# Fitting a minibinder to a MIP18 family-like domain

Our target is a MIP18 family-like domain-containing protein.

Target sequence: MAQINEAEVMDALRECYDPEIPVNIVDLGLVYGIDIQEEDASVNVTMTLTAIGCPMAGEVIEEVESRVKQVENVQNCKVDLTFDPPWSPERMTEDAKWELGMI

We start from a helical minibinder of 79 residues: GLSREERWREIRRRFRRIYERYRGHGGEYVESAYETILWLLALAFEANRDEERLERAVRRYERWLRRAFERHARYLRNR

The site on the target takes in the loop at P19–P22, the stretch from T50 to M56, a patch from W87 to M92, and the end of the chain, K97–I103. The binder faces it with its second and third helices.

Nothing here is measured in a lab: the structures are predictions, and every effect is judged by computation. All swaps are in the binder, and each variant is made from the running best and compared with it.

## 1. A47S and Y75H

With A47S and Y75H, the design ranks worse, so we keep the start. Serine retains alanine's contact with target M102 and adds a hydrogen bond to its backbone. Histidine lies against target P55, as tyrosine does. The contacts don't explain the drop, but an extra hydrogen bond evidently guarantees nothing.

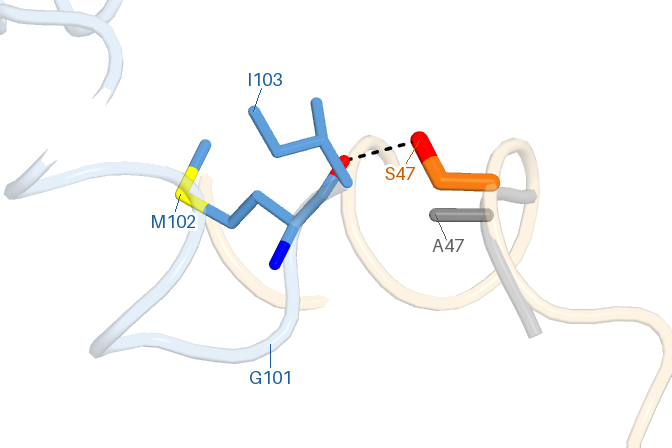
Binder A47S beside target G101, M102 and I103, with the old side chain gray, the new one orange and the target blue. Each close-up shows one of several predicted models, with close polar atoms joined by dashes; the text follows the consensus of the predictions, so the two can differ.

## 2. Y29K and L43E

Next come Y29K and L43E, and the modelled interface deteriorates sharply. In the running best, binder Y29 hydrogen-bonds to target E20 and lies across A51, G53, C54 and P55, while binder L43 meets target P89 and M102. The variant cannot be placed reliably, plausibly because both swaps bring charge to largely nonpolar surfaces.

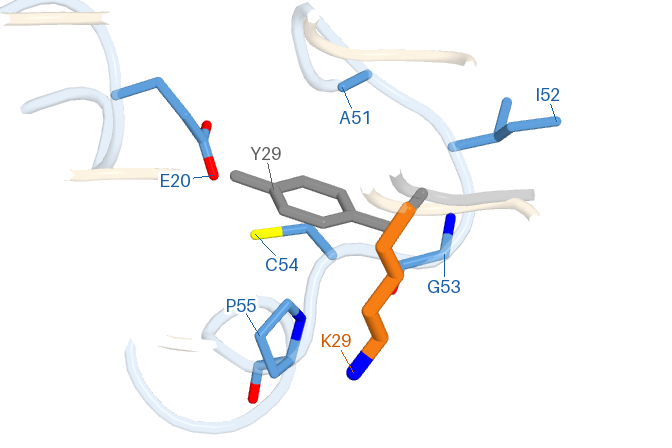
Y29K, overlaid on the earlier design's pose, with target E20 and A51–P55.

## 3. L40M and W64M

Take L40M with W64M: the design ranks better and becomes the running best. Position 40 keeps target I21 but gives up P89 and M102. Position 64 keeps target P22 and trades L100 for I21. Binder T36 also settles against target T50 and W87. Flexible, nonpolar methionines may fit more comfortably around I21, though we cannot credit either alone.

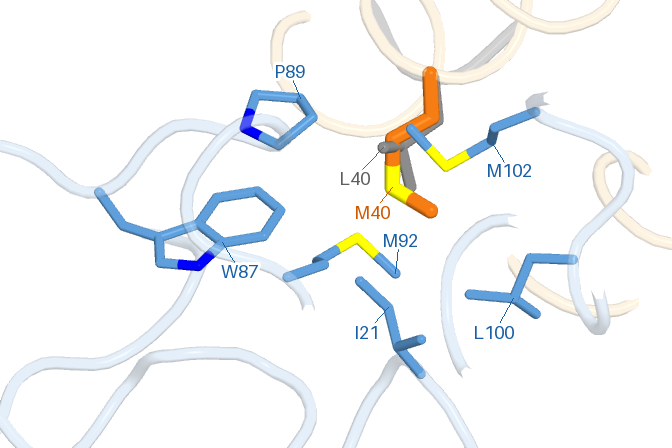
L40M with target I21, W87, P89, M92, L100 and M102.

## 4. Y61E and H72Q

Under Y61E and H72Q, predicted binding is much weaker. Binder Y61 ordinarily touches target L100 and hydrogen-bonds to its backbone, and binder H72 rests on target P55. The variant has no dependable placement. Glutamate cannot normally donate that bond, and its charge may suit the leucine poorly, but the lost histidine ring could matter too.

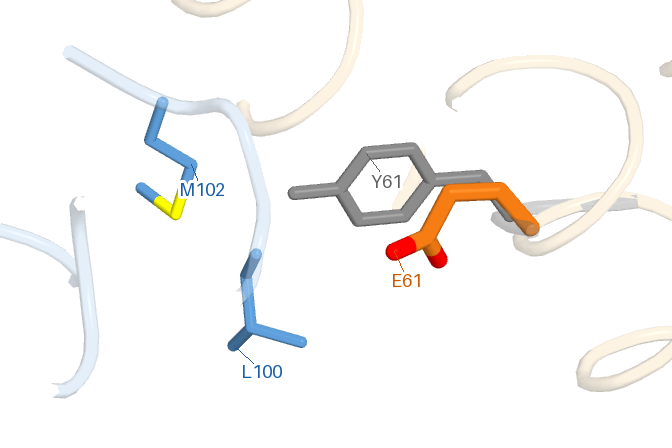
Y61E, overlaid on the earlier design's pose, near target L100 and M102.

## 5. Y29V and L43S

The pair Y29V and L43S ranks far lower. Valine reaches only target P55, losing the tyrosine's bond to E20, and serine keeps target M102 but loses P89. Target I52 leaves binder S32 and meets binder A33, T36 and I37 instead. That suggests the helix slips when these side chains shrink.

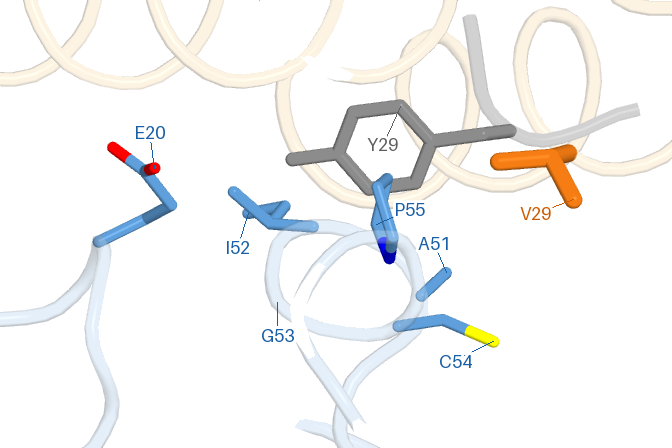
Y29V with target E20 and A51–P55.

## 6. T36I and R60M

T36I and R60M leave the ranking about level, and we keep neither. Isoleucine still touches target T50 and W87, though it has no hydroxyl for threonine's bond to the T50 backbone. Methionine leans on target L100, as arginine does. In this pairing, nonpolar contact appears sufficient.

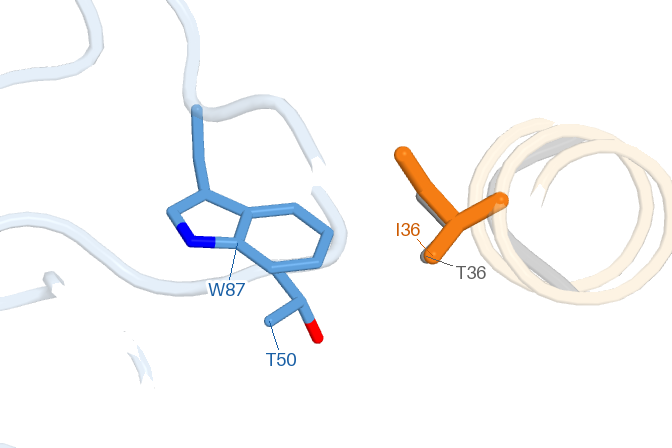
T36I beside target T50 and W87.

## 7. L43W and H72Y

With L43W and H72Y, the modelled interface improves, and both join the running best. Tryptophan keeps leucine's partners, target P89 and M102, and extends to E90, K97 and I103. Tyrosine takes histidine's place against target P55. Binder M40 gains target W87, while binder Y61 loses its nonpolar contact with target L100. The broad indole ring is a tempting explanation, but its effect isn't isolated.

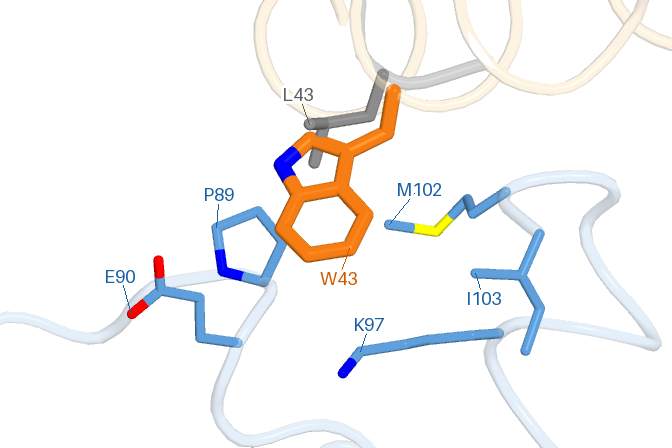
L43W among target P89, E90, K97, M102 and I103.

## 8. R53Y and Y61V

Swapping in R53Y and Y61V makes the design rank much worse. Binder R53 only grazes target W98 and I103, and neither replacement holds a lasting contact. Binder Y61's bond to the target L100 backbone goes, and binder R60 switches its own from target E99 to L100. Binder M40 also loses target M92, so the disturbance may spread beyond the swapped positions.

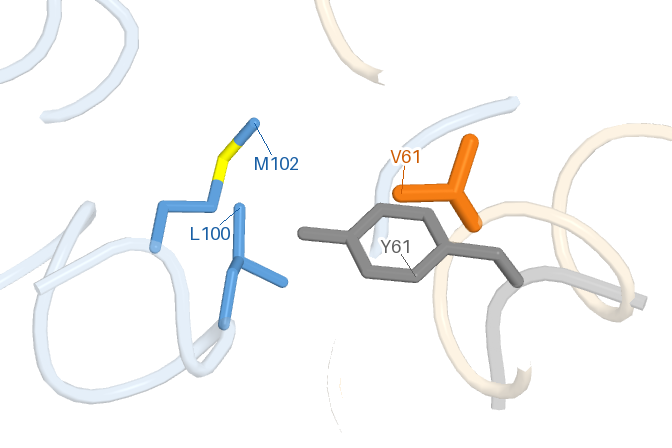
Y61V near target L100 and M102.

## 9. E28D and Y61S

Now E28D with Y61S: the ranking barely moves, and the running best stays. Aspartate touches target I52 just as glutamate does. Serine drops the bond to target L100 and finds no stable partner. So that bond seems dispensable, and its loss alone is unlikely to explain variants 4 and 8.

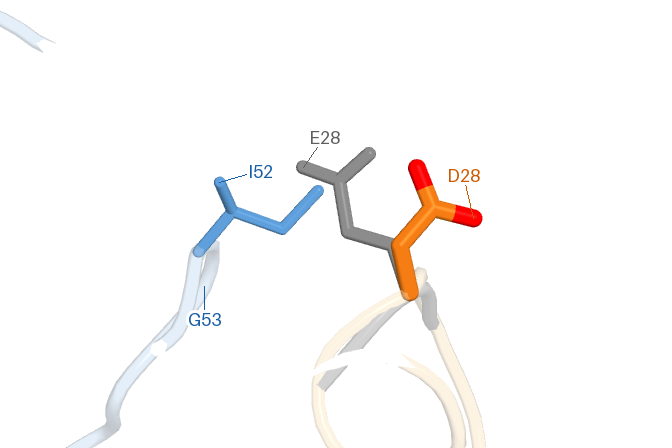
E28D beside target I52 and G53.

## 10. S32Q and T36I

Combine S32Q with T36I, and predicted binding is weaker. Glutamine preserves serine's contacts with target A51 and I52, including the backbone bond. Isoleucine gives up the bond to target T50 and adds W87, which binder M40 exchanges for P89. Since T36I is tolerated in variant 6, suspicion falls on glutamine's bulk, although the background differs.

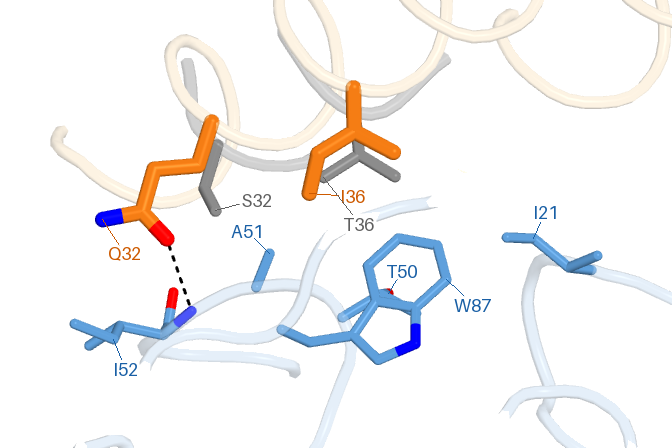
S32Q and T36I with target I21, T50, A51, I52 and W87.

## 11. E28A and W39M

For E28A and W39M, the modelled interface is essentially unchanged, and neither is carried forward. Even alanine reaches target I52, so position 28 seems to need no charge. Methionine loses tryptophan's contact with target S88 but keeps P89, suggesting that a nonpolar chain can stand in for the ring.

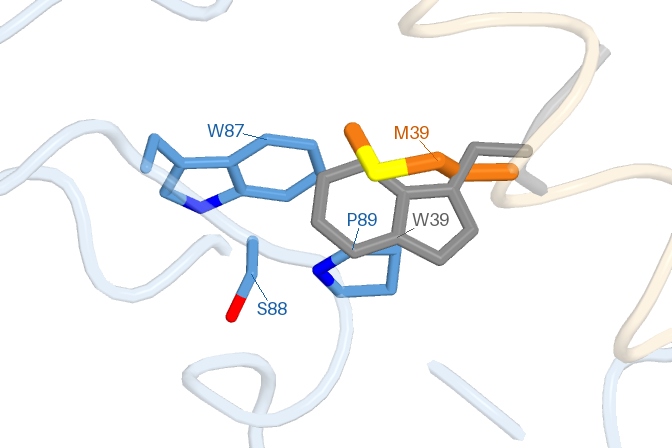
W39M beside target W87, S88 and P89.

## 12. T36N and A44N

T36N together with A44N ranks far worse. N36 keeps the bond to target T50's backbone but shifts its packing to W87. Where alanine just brushes target G101 and M102, N44 meets G101 and bonds to L100's backbone. Binder M40 trades target W87 for P89, and binder A47 loses target M102. The polar amides may be unsettling their nonpolar neighbours.

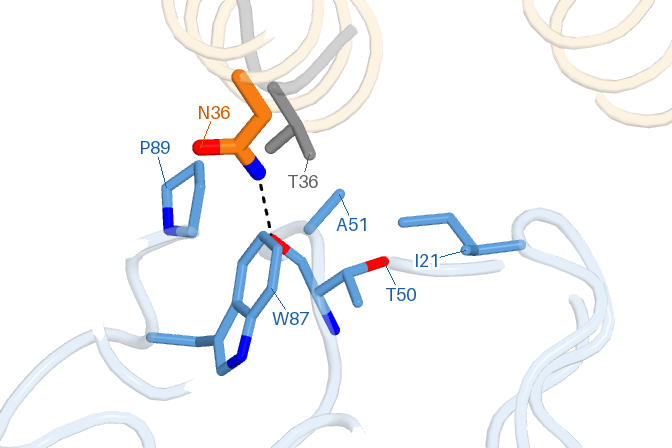
T36N with target I21, T50, A51, W87 and P89.

## 13. A47S and R71E

With A47S and R71E, the modelled interface deteriorates badly. Serine again bonds to target M102's backbone, now at the expense of packing there, and keeps I103. Glutamate loses arginine's bond to target P19's backbone and only skims E20 and M56. Binder Y29 also lets go of target E20. Placing one acid near another may disrupt this corner, though serine could share the blame.

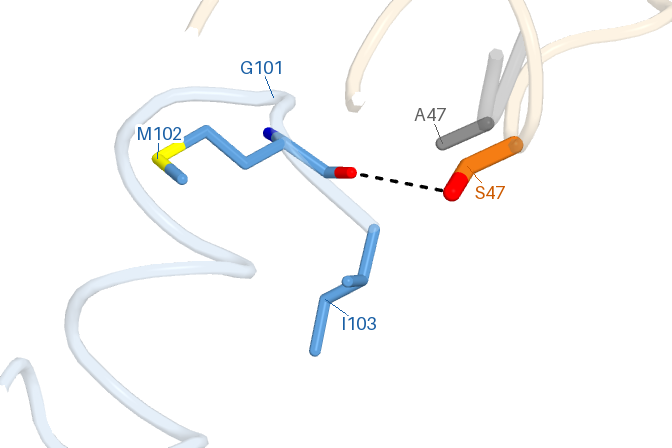
A47S beside target G101, M102 and I103.

## 14. Y29V and A44D

Y29V returns, this time with A44D, and the design ranks far lower. The prediction cannot settle on a binding arrangement. Valine lacks the tyrosine's reach from target E20 to P55, and aspartate puts charge where alanine sits near target G101 and M102. Either could be costly.

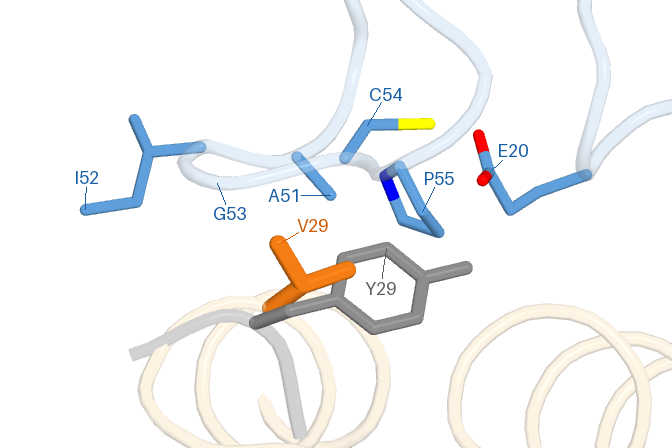
Y29V, overlaid on the earlier design's pose, with target E20 and A51–P55.

## 15. M40G and Y72V

After M40G and Y72V, predicted binding is far weaker. In the running best, binder M40 nestles among target I21, W87, M92 and M102; glycine scarcely reaches M102. Valine loses the tyrosine's contact with target P55. Both swaps remove nonpolar surface, and glycine may also loosen the helix.

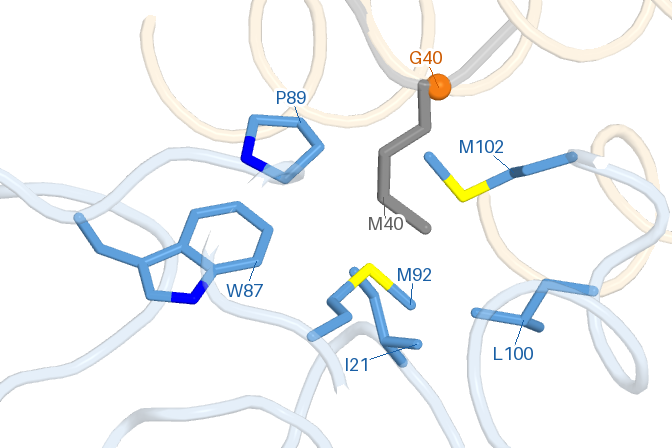
M40G with target I21, W87, P89, M92, L100 and M102.

## 16. Y29T and Y61F

Try Y29T with Y61F, and the design ranks much worse. Phenylalanine trades the backbone bond for nonpolar contact with target L100 and M102. Threonine keeps no lasting hold on the tyrosine's partners, and target I52 moves from binder E28 and S32 toward binder T36 and I37. This echoes variant 5, pointing to Y29 as an anchor.

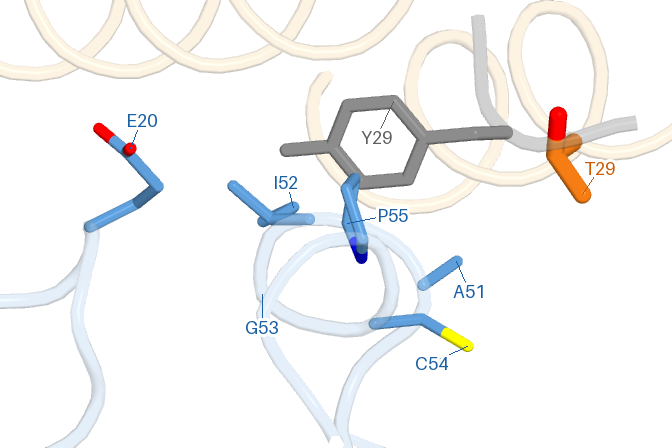
Y29T with target E20 and A51–P55.

## 17. S32T and M40E

S32T and M40E send the ranking far lower, leaving no trustworthy model of the complex. Glutamate would carry a charge into methionine's hydrophobic pocket, among target I21, W87, M92 and M102. Threonine's extra methyl might also crowd target A51 and I52, where serine fits.

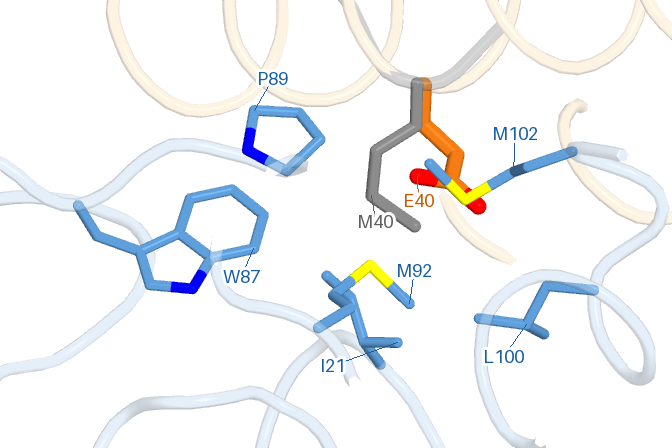
M40E, overlaid on the earlier design's pose, with target I21, W87, P89, M92, L100 and M102.

## 18. E28N and Y75L

With E28N and Y75L, the design ranks about the same, so the running best stands. Asparagine keeps glutamate's contact with target I52, and leucine keeps tyrosine's with P55. Binder R71 gains a salt bridge to target E20, with no evident benefit. Both swapped positions appear to allow some choice.

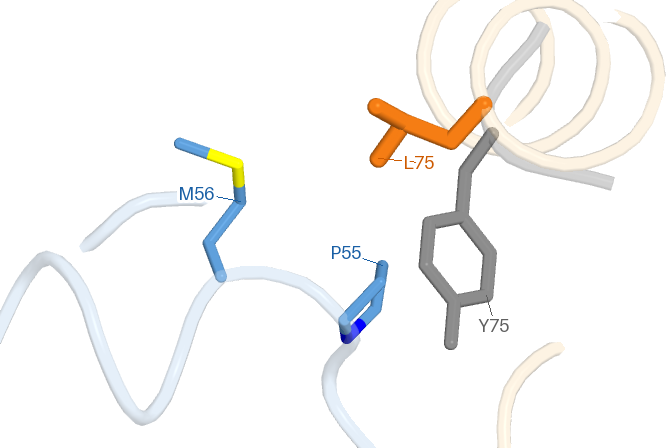
Y75L beside target P55 and M56.

## What this target wants

The overall best comes from variant 7 and carries L40M, L43W, W64M and H72Y. It ranks higher than the start, and its interface is predicted with confidence.

Final sequence: GLSREERWREIRRRFRRIYERYRGHGGEYVESAYETILWMLAWAFEANRDEERLERAVRRYERMLRRAFERYARYLRNR

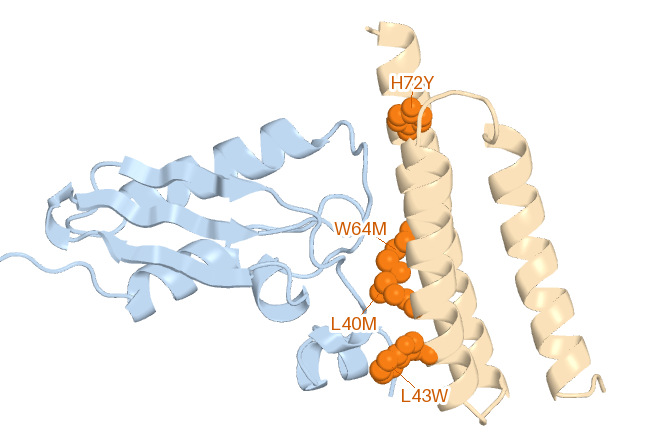
The whole final complex, with the target pale blue, the binder pale orange and side chains that differ from the start as orange spheres.

Because the swaps come in pairs, lessons about single positions are inferences. The predictions favor tyrosine at binder position 29, spanning target E20 and the loop around P55. They favor methionine at 40 in the pocket by target I21 and W87, and a large aromatic at 43 between target P89 and M102. Around these, they favor methionine at 64 by target I21 and P22, tyrosine at 72 on target P55, and arginine at 71 near target P19 and E20. Binder positions 32, 44 and 47 seem best left small, as serine, alanine and alanine.

There is latitude at binder position 28, and some at 36, 39, 60 and 75 for nonpolar replacements. Position 61 tolerates serine, though its other swaps all occur in much lower-ranking variants.

The predictions argue against shrinking or charging binder positions 29, 40 and 43, against an acid near target E20, and against adding hydrogen bonds along the target's L100–M102 backbone at the expense of nonpolar fit.